Student: The site on this Methanobacterium DUF2283 domain-containing protein features a tyrosine on a strand, with acidic side chains nearby. The binder is a nanobody, and both chains are numbered sequentially.

Target: MVVKEFEIKEHYDPIADSLYIRIIDDYEYLESIDLGENVILDFDKNHVPVALEIVDASRKLNVNPFSLKRIVEVTMQIRIKEETIKLHANLSVPVHNKQLKKPVDITAVNDVDIPQIQTNFATA

Starting nanobody: EVQLVESGGGQVETGGSLRLSCQASGSIFRMLDFAWFRQRPGKEREFVATIRFHNRGTTYGSSVKGRFTISRDNAKSTVYLQMNSLKPEDTAVYYCYASRFELSSWGQGTQVTVSS

Computed backbone of the complex, before any changes:
Amino acid sequence: MVVKEFEIKEHYDPIADSLYIRIIDDYEYLESIDLGENVILDFDKNHVPVALEIVDASRKLNVNPFSLKRIVEVTMQIRIKEETIKLHANLSVPVHNKQLKKPVDITAVNDVDIPQIQTNFATA
Amino acid sequence: EVQLVESGGGQVETGGSLRLSCQASGSIFRMLDFAWFRQRPGKEREFVATIRFHNRGTTYGSSVKGRFTISRDNAKSTVYLQMNSLKPEDTAVYYCYASRFELSSWGQGTQVTVSS
């Protein structure tokens, strides 16, 4: 199993209610896979996961847009195996002078022919 | 960056139809999510419809669902809003909005007036 580590950045667009997460490095986009549960995963030309979008994010995460504009930290792990893609992410958002962690856990079918890989992501 | 130009607004009678267009400049059209918003007289800007670049997912505001249809044509770099069964309360300036990551852009708007 290949393991890669990336630094990421996030951006919440309150107009579209979309939360975008991408690696900070430049990459060449290849394709996207809909993982379900309002999450879309982007791959680069080497089939490495490089970006993610959460649509209808405030409703999906049950977090108001004000808090999503002020995300403190994002960690994410994506594990691609022969038959599954698993995503585990934690978003740290401020609520009433505290940090609240919002988990995102998705298991999707791997019906693409992509090399097995684990990719770990964290904001700086 | 991306520039958005709306067209197709105008005056129409209640029950009529209009098709709005939003033409985007730049080579990144296929990578953008698009939405339509409107601002009715004396009101704040409100969501009308969105279309995403990935799986072509669409979402509609409750007041327009079933009457309005958003679509996109990647070859023409254009997003459309087909508005049917128009009502006087649909009178507004309609704005095209594009976004992805840090990029966001608004059009200048096009006036739609629905007469009774």

Tutor: That tyrosine is the target's Y20, and the acids include D13, D42 and E53. All the structures we discuss are modelled, and every verdict on binding is a prediction from them, not a measurement.

Student: The starting nanobody is our parent sequence. Its D33 hydrogen-bonds to target Y20 and sits near target E53. Its F101 rests against target Y20, R22 and A51, with a backbone hydrogen bond to H11. What do D33->S and F101->L together do to the complex?

Tutor: They greatly weaken it in the prediction, leaving no reliable pose. Serine has less reach and leucine lacks a flat ring, but either substitution could be responsible.

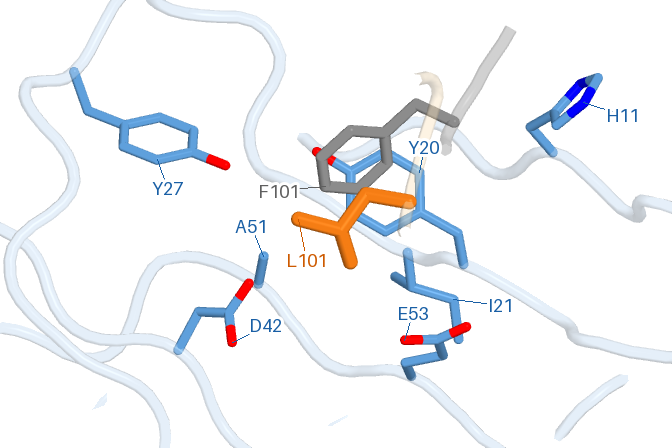
F101->L near target H11, Y20 and A51, with the old side chain gray, the new one orange and target residues blue. These views use one predicted model apiece and draw its polar contacts as dashes; only those that persist from model to model count as bonds in the text.

Student: Binder Y97, in CDR3, hydrogen-bonds to target D13 and lies against both D13 and I15. Is the Y97->H variant predicted to bind less well than the parent sequence?

Tutor: Yes, its predicted binding is much weaker, and the binder cannot be placed with confidence. Histidine can donate a hydrogen bond, but may be too short to reach D13 while covering I15.

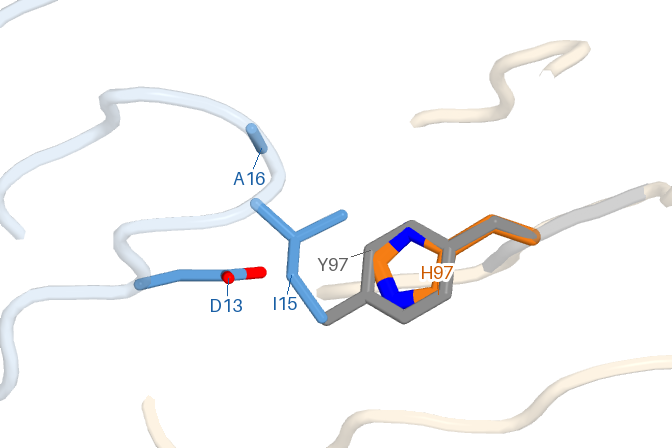
Y97->H laid onto the parent's pose, beside target D13, I15 and A16.

Student: Binder F53, in CDR2, only grazes target Y29, S32 and E53. What affinity change is expected from F53->M combined with Y97->E, at the tyrosine that meets target D13 and I15?

Tutor: A large predicted decrease, with no dependable binding arrangement. Glutamate would put negative charge beside D13, a plausible cause, though the methionine's part is not isolated.

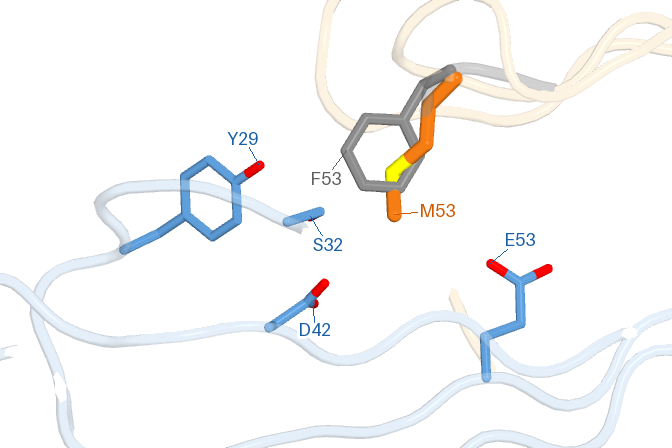
F53->M laid onto the parent's pose, near target Y29, S32 and E53.

Student: Binder S99, in CDR3, also hydrogen-bonds to target D13. Which is predicted to bind more tightly, the S99->I variant or the parent sequence?

Tutor: The parent sequence, by a wide margin. The variant has no trustworthy pose to inspect. Isoleucine gives up the hydroxyl, and its branching close to the backbone may fit poorly here.

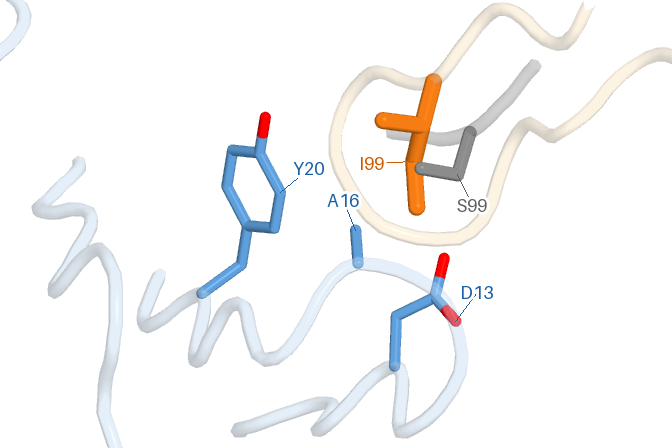
S99->I beside target D13, A16 and Y20.

Student: Binder R100 lies on target Y20 and forms salt bridges with D42 and E53. Claim: R100->K, with Y97->T at the contact with target D13 and I15, is predicted to make a better binder. Do you agree?

Tutor: I disagree; predicted binding is far worse, and the pose is uncertain. Lysine keeps the charge but lacks arginine's broad, flat tip, while threonine is much shorter than tyrosine. Both could matter.

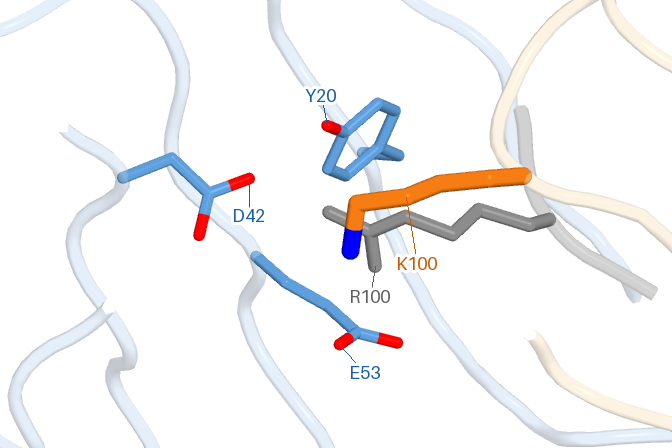
R100->K near target Y20, D42 and E53.

Student: Is Y97->V alone, replacing the ring against target D13 and I15, expected to make the binder stickier?

Tutor: No, it is predicted to be far less sticky, with no convincing placement. Valine is hydrophobic like I15, but it cannot hydrogen-bond to D13 and probably leaves a gap.

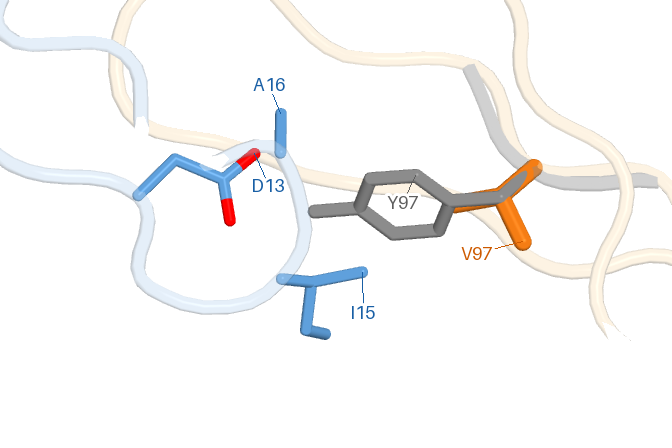
Y97->V laid onto the parent's pose, beside target D13, I15 and A16.

Student: Binder D33, in CDR1, bonds to target Y20 while close to the similarly charged target E53. What does D33->E do to the predicted strength of the complex?

Tutor: It weakens the modelled complex. Glutamate keeps both the hydrogen bond and the awkward neighbour, and binder R52 gains contact with target I40. A longer acid may be harder to accommodate near E53, though the contacts show no clear cause.

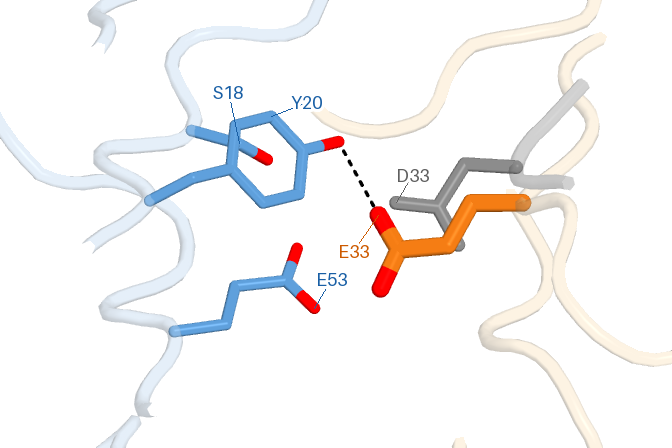
D33->E near target S18, Y20 and E53.

Student: Y97->W puts a larger ring where tyrosine meets target D13 and I15. Is this variant expected to bind less well than the parent sequence?

Tutor: Yes, it is predicted to bind far less well, without a credible pose. Since smaller and larger replacements both fare badly, the position seems to need tyrosine's particular shape and hydroxyl placement.

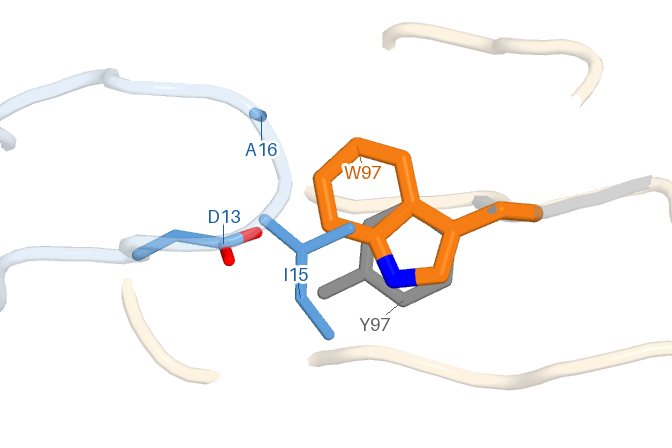
Y97->W laid onto the parent's pose, beside target D13, I15 and A16.

Student: Binder M31, in CDR1, leans on target Y29. What is the expected affinity change for M31->R?

Tutor: None to speak of in the prediction, so the parent sequence stays. Arginine also leans on Y29, and binder R52 adds a hydrogen bond to target S18. Arginine's long stem can presumably stand in for methionine in this pose.

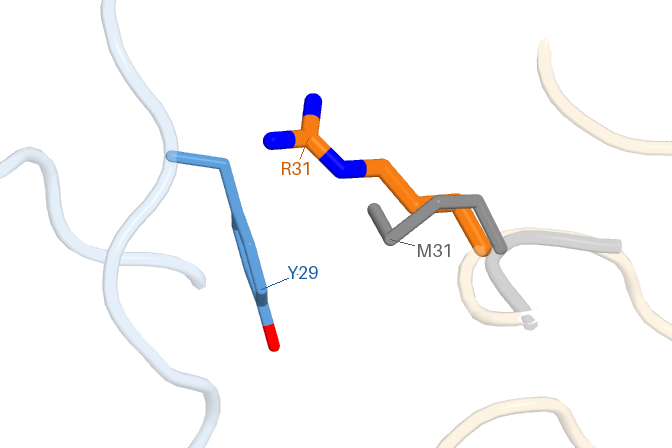
M31->R beside target Y29.

Student: Binder F101 nestles against target Y20, R22 and A51, its backbone bonded to H11. Compare F101->W with the parent sequence: which is expected to bind more tightly?

Tutor: The parent sequence is predicted to. Tryptophan retains the backbone bond and the contacts with Y20 and R22, but loses A51. The larger ring probably cannot settle as deeply.

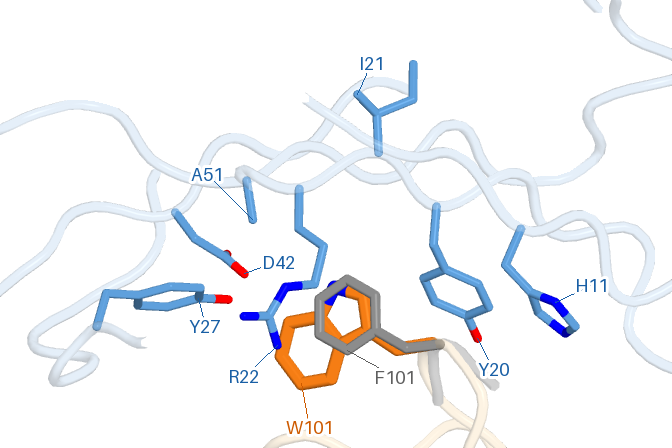
F101->W among target H11, Y20, R22 and A51.

Student: Claim: Y97->L with F101->K improves predicted binding. These replace the ring on target D13 and I15 and the ring on target Y20, R22 and A51. Agree or disagree?

Tutor: Disagree; the prediction is much worse, with no reliable pose. Leucine cannot hydrogen-bond to D13, and lysine would bring positive charge near R22, but their effects cannot be separated.

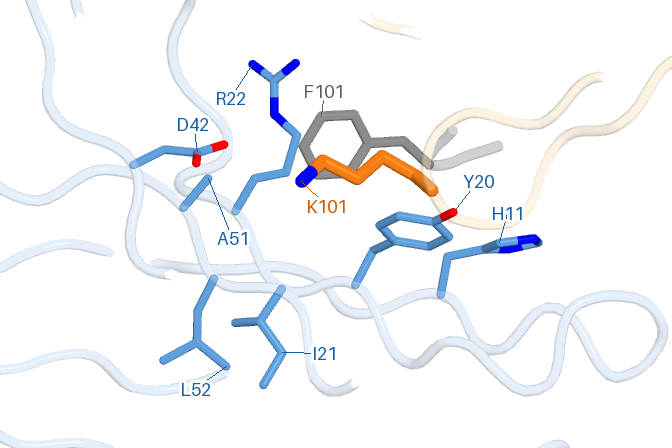
F101->K laid onto the parent's pose, near target Y20, R22 and A51.

Student: At those same two contacts, are Y97->F and F101->N expected to make the binder stickier?

Tutor: No, far less sticky by prediction, and the placement is again uncertain. Position 97 loses only its hydroxyl, but position 101 also loses its ring, so this does not prove the hydroxyl essential.

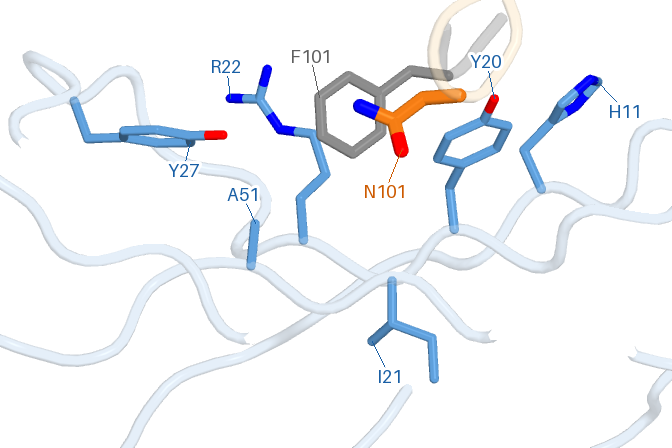
F101->N laid onto the parent's pose, near target Y20, R22 and A51.

Student: Binder E102, in CDR3, forms a salt bridge with target K9 and touches H11. What does E102->Y do to the complex?

Tutor: It weakens predicted binding. Tyrosine lies against K9 and H11 and hydrogen-bonds to the backbone of target E10, but the salt bridge goes, and binder Y97 no longer rests against target D13. The new contacts apparently do not repay those losses.

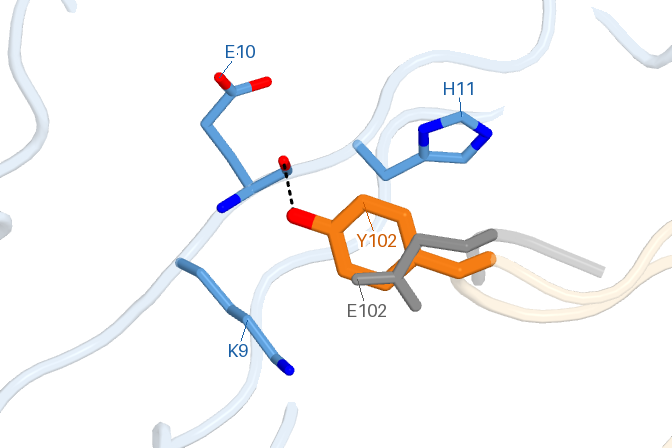
E102->Y beside target K9, E10 and H11.

Student: Binder D33 bonds to target Y20 near E53, and binder S99 bonds to target D13. Is the variant with D33->N and S99->Y predicted to bind less well than the parent sequence?

Tutor: No, it is predicted to bind better, and this variant becomes the parent sequence. The pose shifts: Y99 lies against target D13 and A16, while N33 just brushes E53. Binder R52 moves from target V55 to I40 and E53 and takes over the salt bridge to D42 from binder R100. Binder M31 leaves target Y29. Removing a repulsive charge and adding a ring could both help, but neither is isolated.

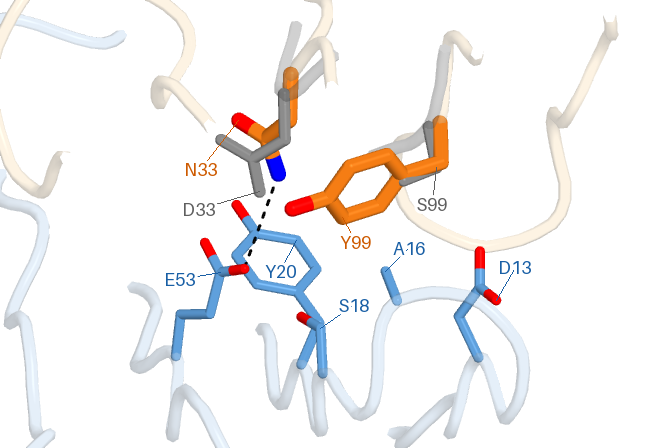
S99->Y and D33->N near target D13, A16, Y20 and E53.

Student: In this parent sequence, binder M31 has no lasting contact with the target. What affinity change is expected from M31->R now?

Tutor: A predicted decrease. Arginine only skims target Y29. Binder R100 regains its salt bridge to target D42, but binder R52 loses its links to D42 and E53. A substitution that was neutral earlier seems to disturb this pose's charge pairing.

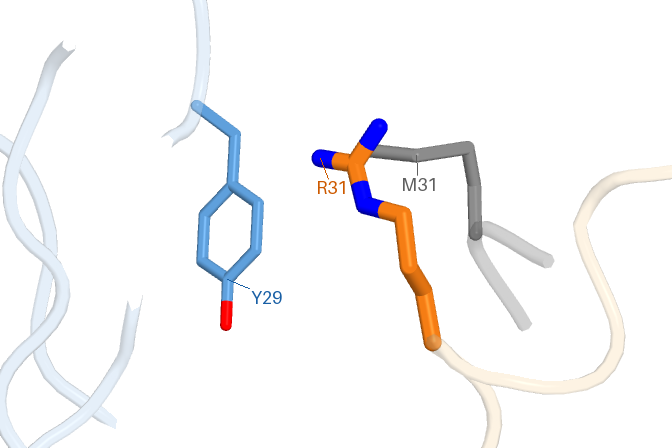
M31->R near target Y29.

Student: Binder R56, in CDR2, makes only glancing contact with target S32. Which is expected to bind more tightly, the R56->G variant or the parent sequence?

Tutor: The variant is predicted to, and it becomes the parent sequence. Glycine itself makes no lasting contact. However, binder M31, R52 and H54 now settle against target Y29, V55 and I40 respectively, while R52 gives up its I40 and E53 packing and its D42 salt bridge. Glycine may free the loop to seat itself better.

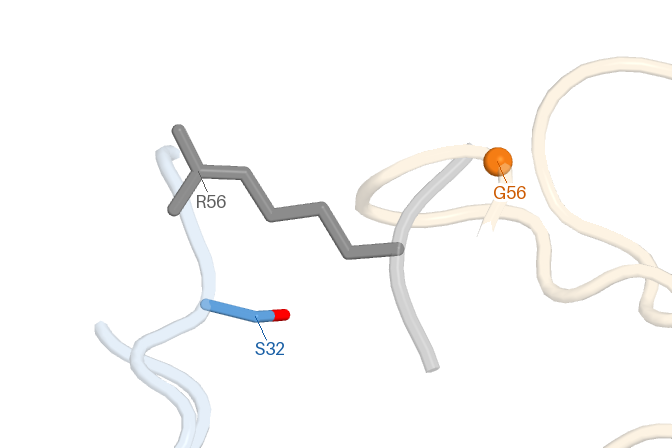
R56->G near target S32.

Student: Binder R52 now forms a salt bridge with target E53 and touches V55, while binder R100 hydrogen-bonds to target Y20 and pairs with D42. Claim: R52->T with R100->D is predicted to bind better. Do you agree?

Tutor: I disagree; it is predicted to bind far worse, with no dependable pose. Together the substitutions remove two positive charges and add a negative one opposite an acidic patch, which probably explains it, though their shares are unknown.

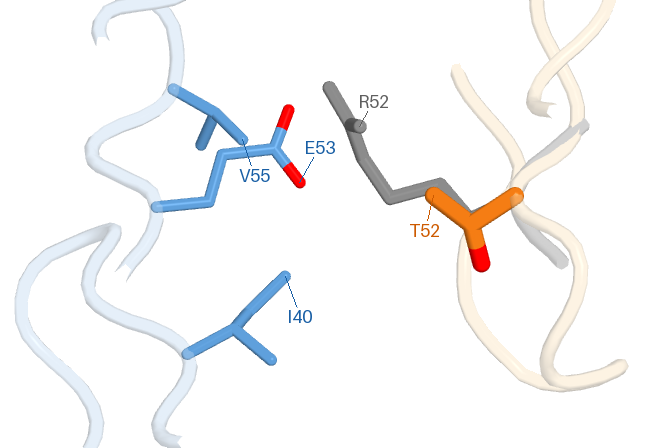
R52->T laid onto the parent's pose, near target I40, E53 and V55.

Student: Binder Y99 currently rests on target A16 and S18. Is Y99->W expected to make the binder stickier?

Tutor: Yes, it is predicted to be stickier, and the variant becomes the parent sequence. Tryptophan keeps the A16 contact but not S18, and binder R52 regains target I40. A broader ring may cover the small alanine better, although the contacts alone do not settle why it helps.

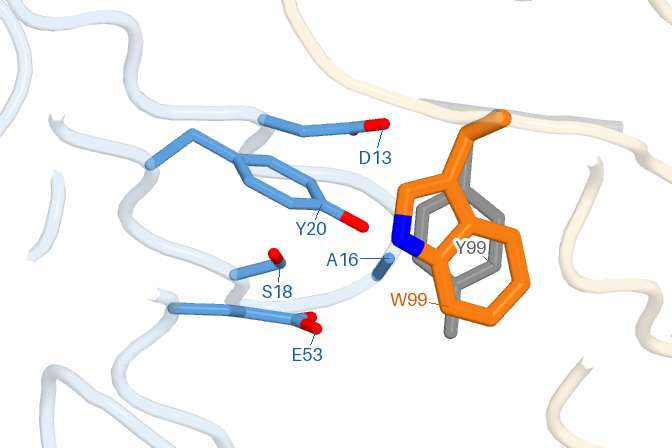
Y99->W near target D13, A16, S18 and Y20.

Student: Binder F53 now lies against target Y29. What does F53->Y do to the predicted strength of the complex?

Tutor: It weakens the modelled complex. Tyrosine keeps Y29 and adds hydrogen bonds to target S32 and D42, but binder R52 loses target I40. The new bonds may not repay the cost of stripping water from these polar groups.

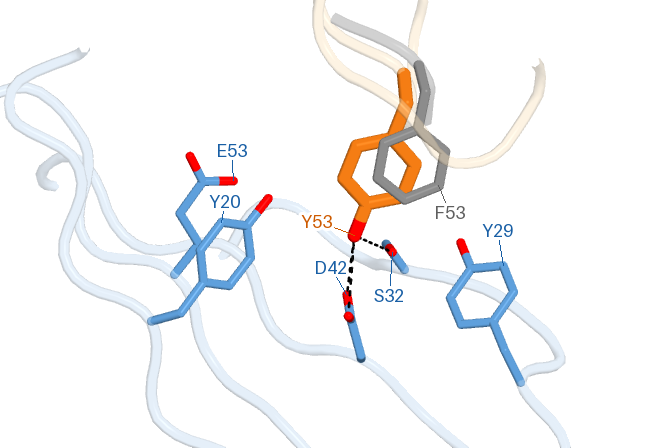
F53->Y near target Y29, S32 and D42.

Student: Which design comes out best overall?

Tutor: The one carrying D33->N, R56->G and S99->W, the last reached by way of tyrosine. It is predicted to bind far better than the start, and its interface is modelled with confidence.

Final nanobody: EVQLVESGGGQVETGGSLRLSCQASGSIFRMLNFAWFRQRPGKEREFVATIRFHNGGTTYGSSVKGRFTISRDNAKSTVYLQMNSLKPEDTAVYYCYAWRFELSSWGQGTQVTVSS

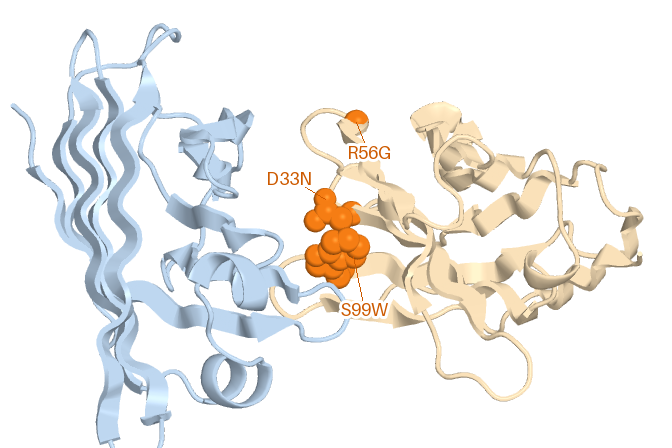
The whole final complex, with the target pale blue, the binder pale orange and side chains that differ from the start as orange spheres.

Student: So what does this target want from a binder?

Tutor: The predictions favor a firm aromatic core in CDR3. That means Y97 against target D13 and I15, tryptophan at 99 over target A16, and F101 against target Y20, R22 and A51. Framework residues F37 and W106 also cover target I15, though neither is varied here.

Around that core they favor matched charges, with binder R52 facing target E53, R100 facing D42 and E102 facing K9. The arginines are changed only alongside other substitutions, so their individual importance is less certain. The best design also has a neutral N33 bonded to target Y20, M31 and F53 on target Y29, H54 and N55 bonded to target D34, and glycine at binder position 56.

They disfavor replacing Y97, putting isoleucine at 99, enlarging F101, trading away the E102 salt bridge, adding a hydroxyl to F53, and pointing acidic side chains toward target D42 and E53.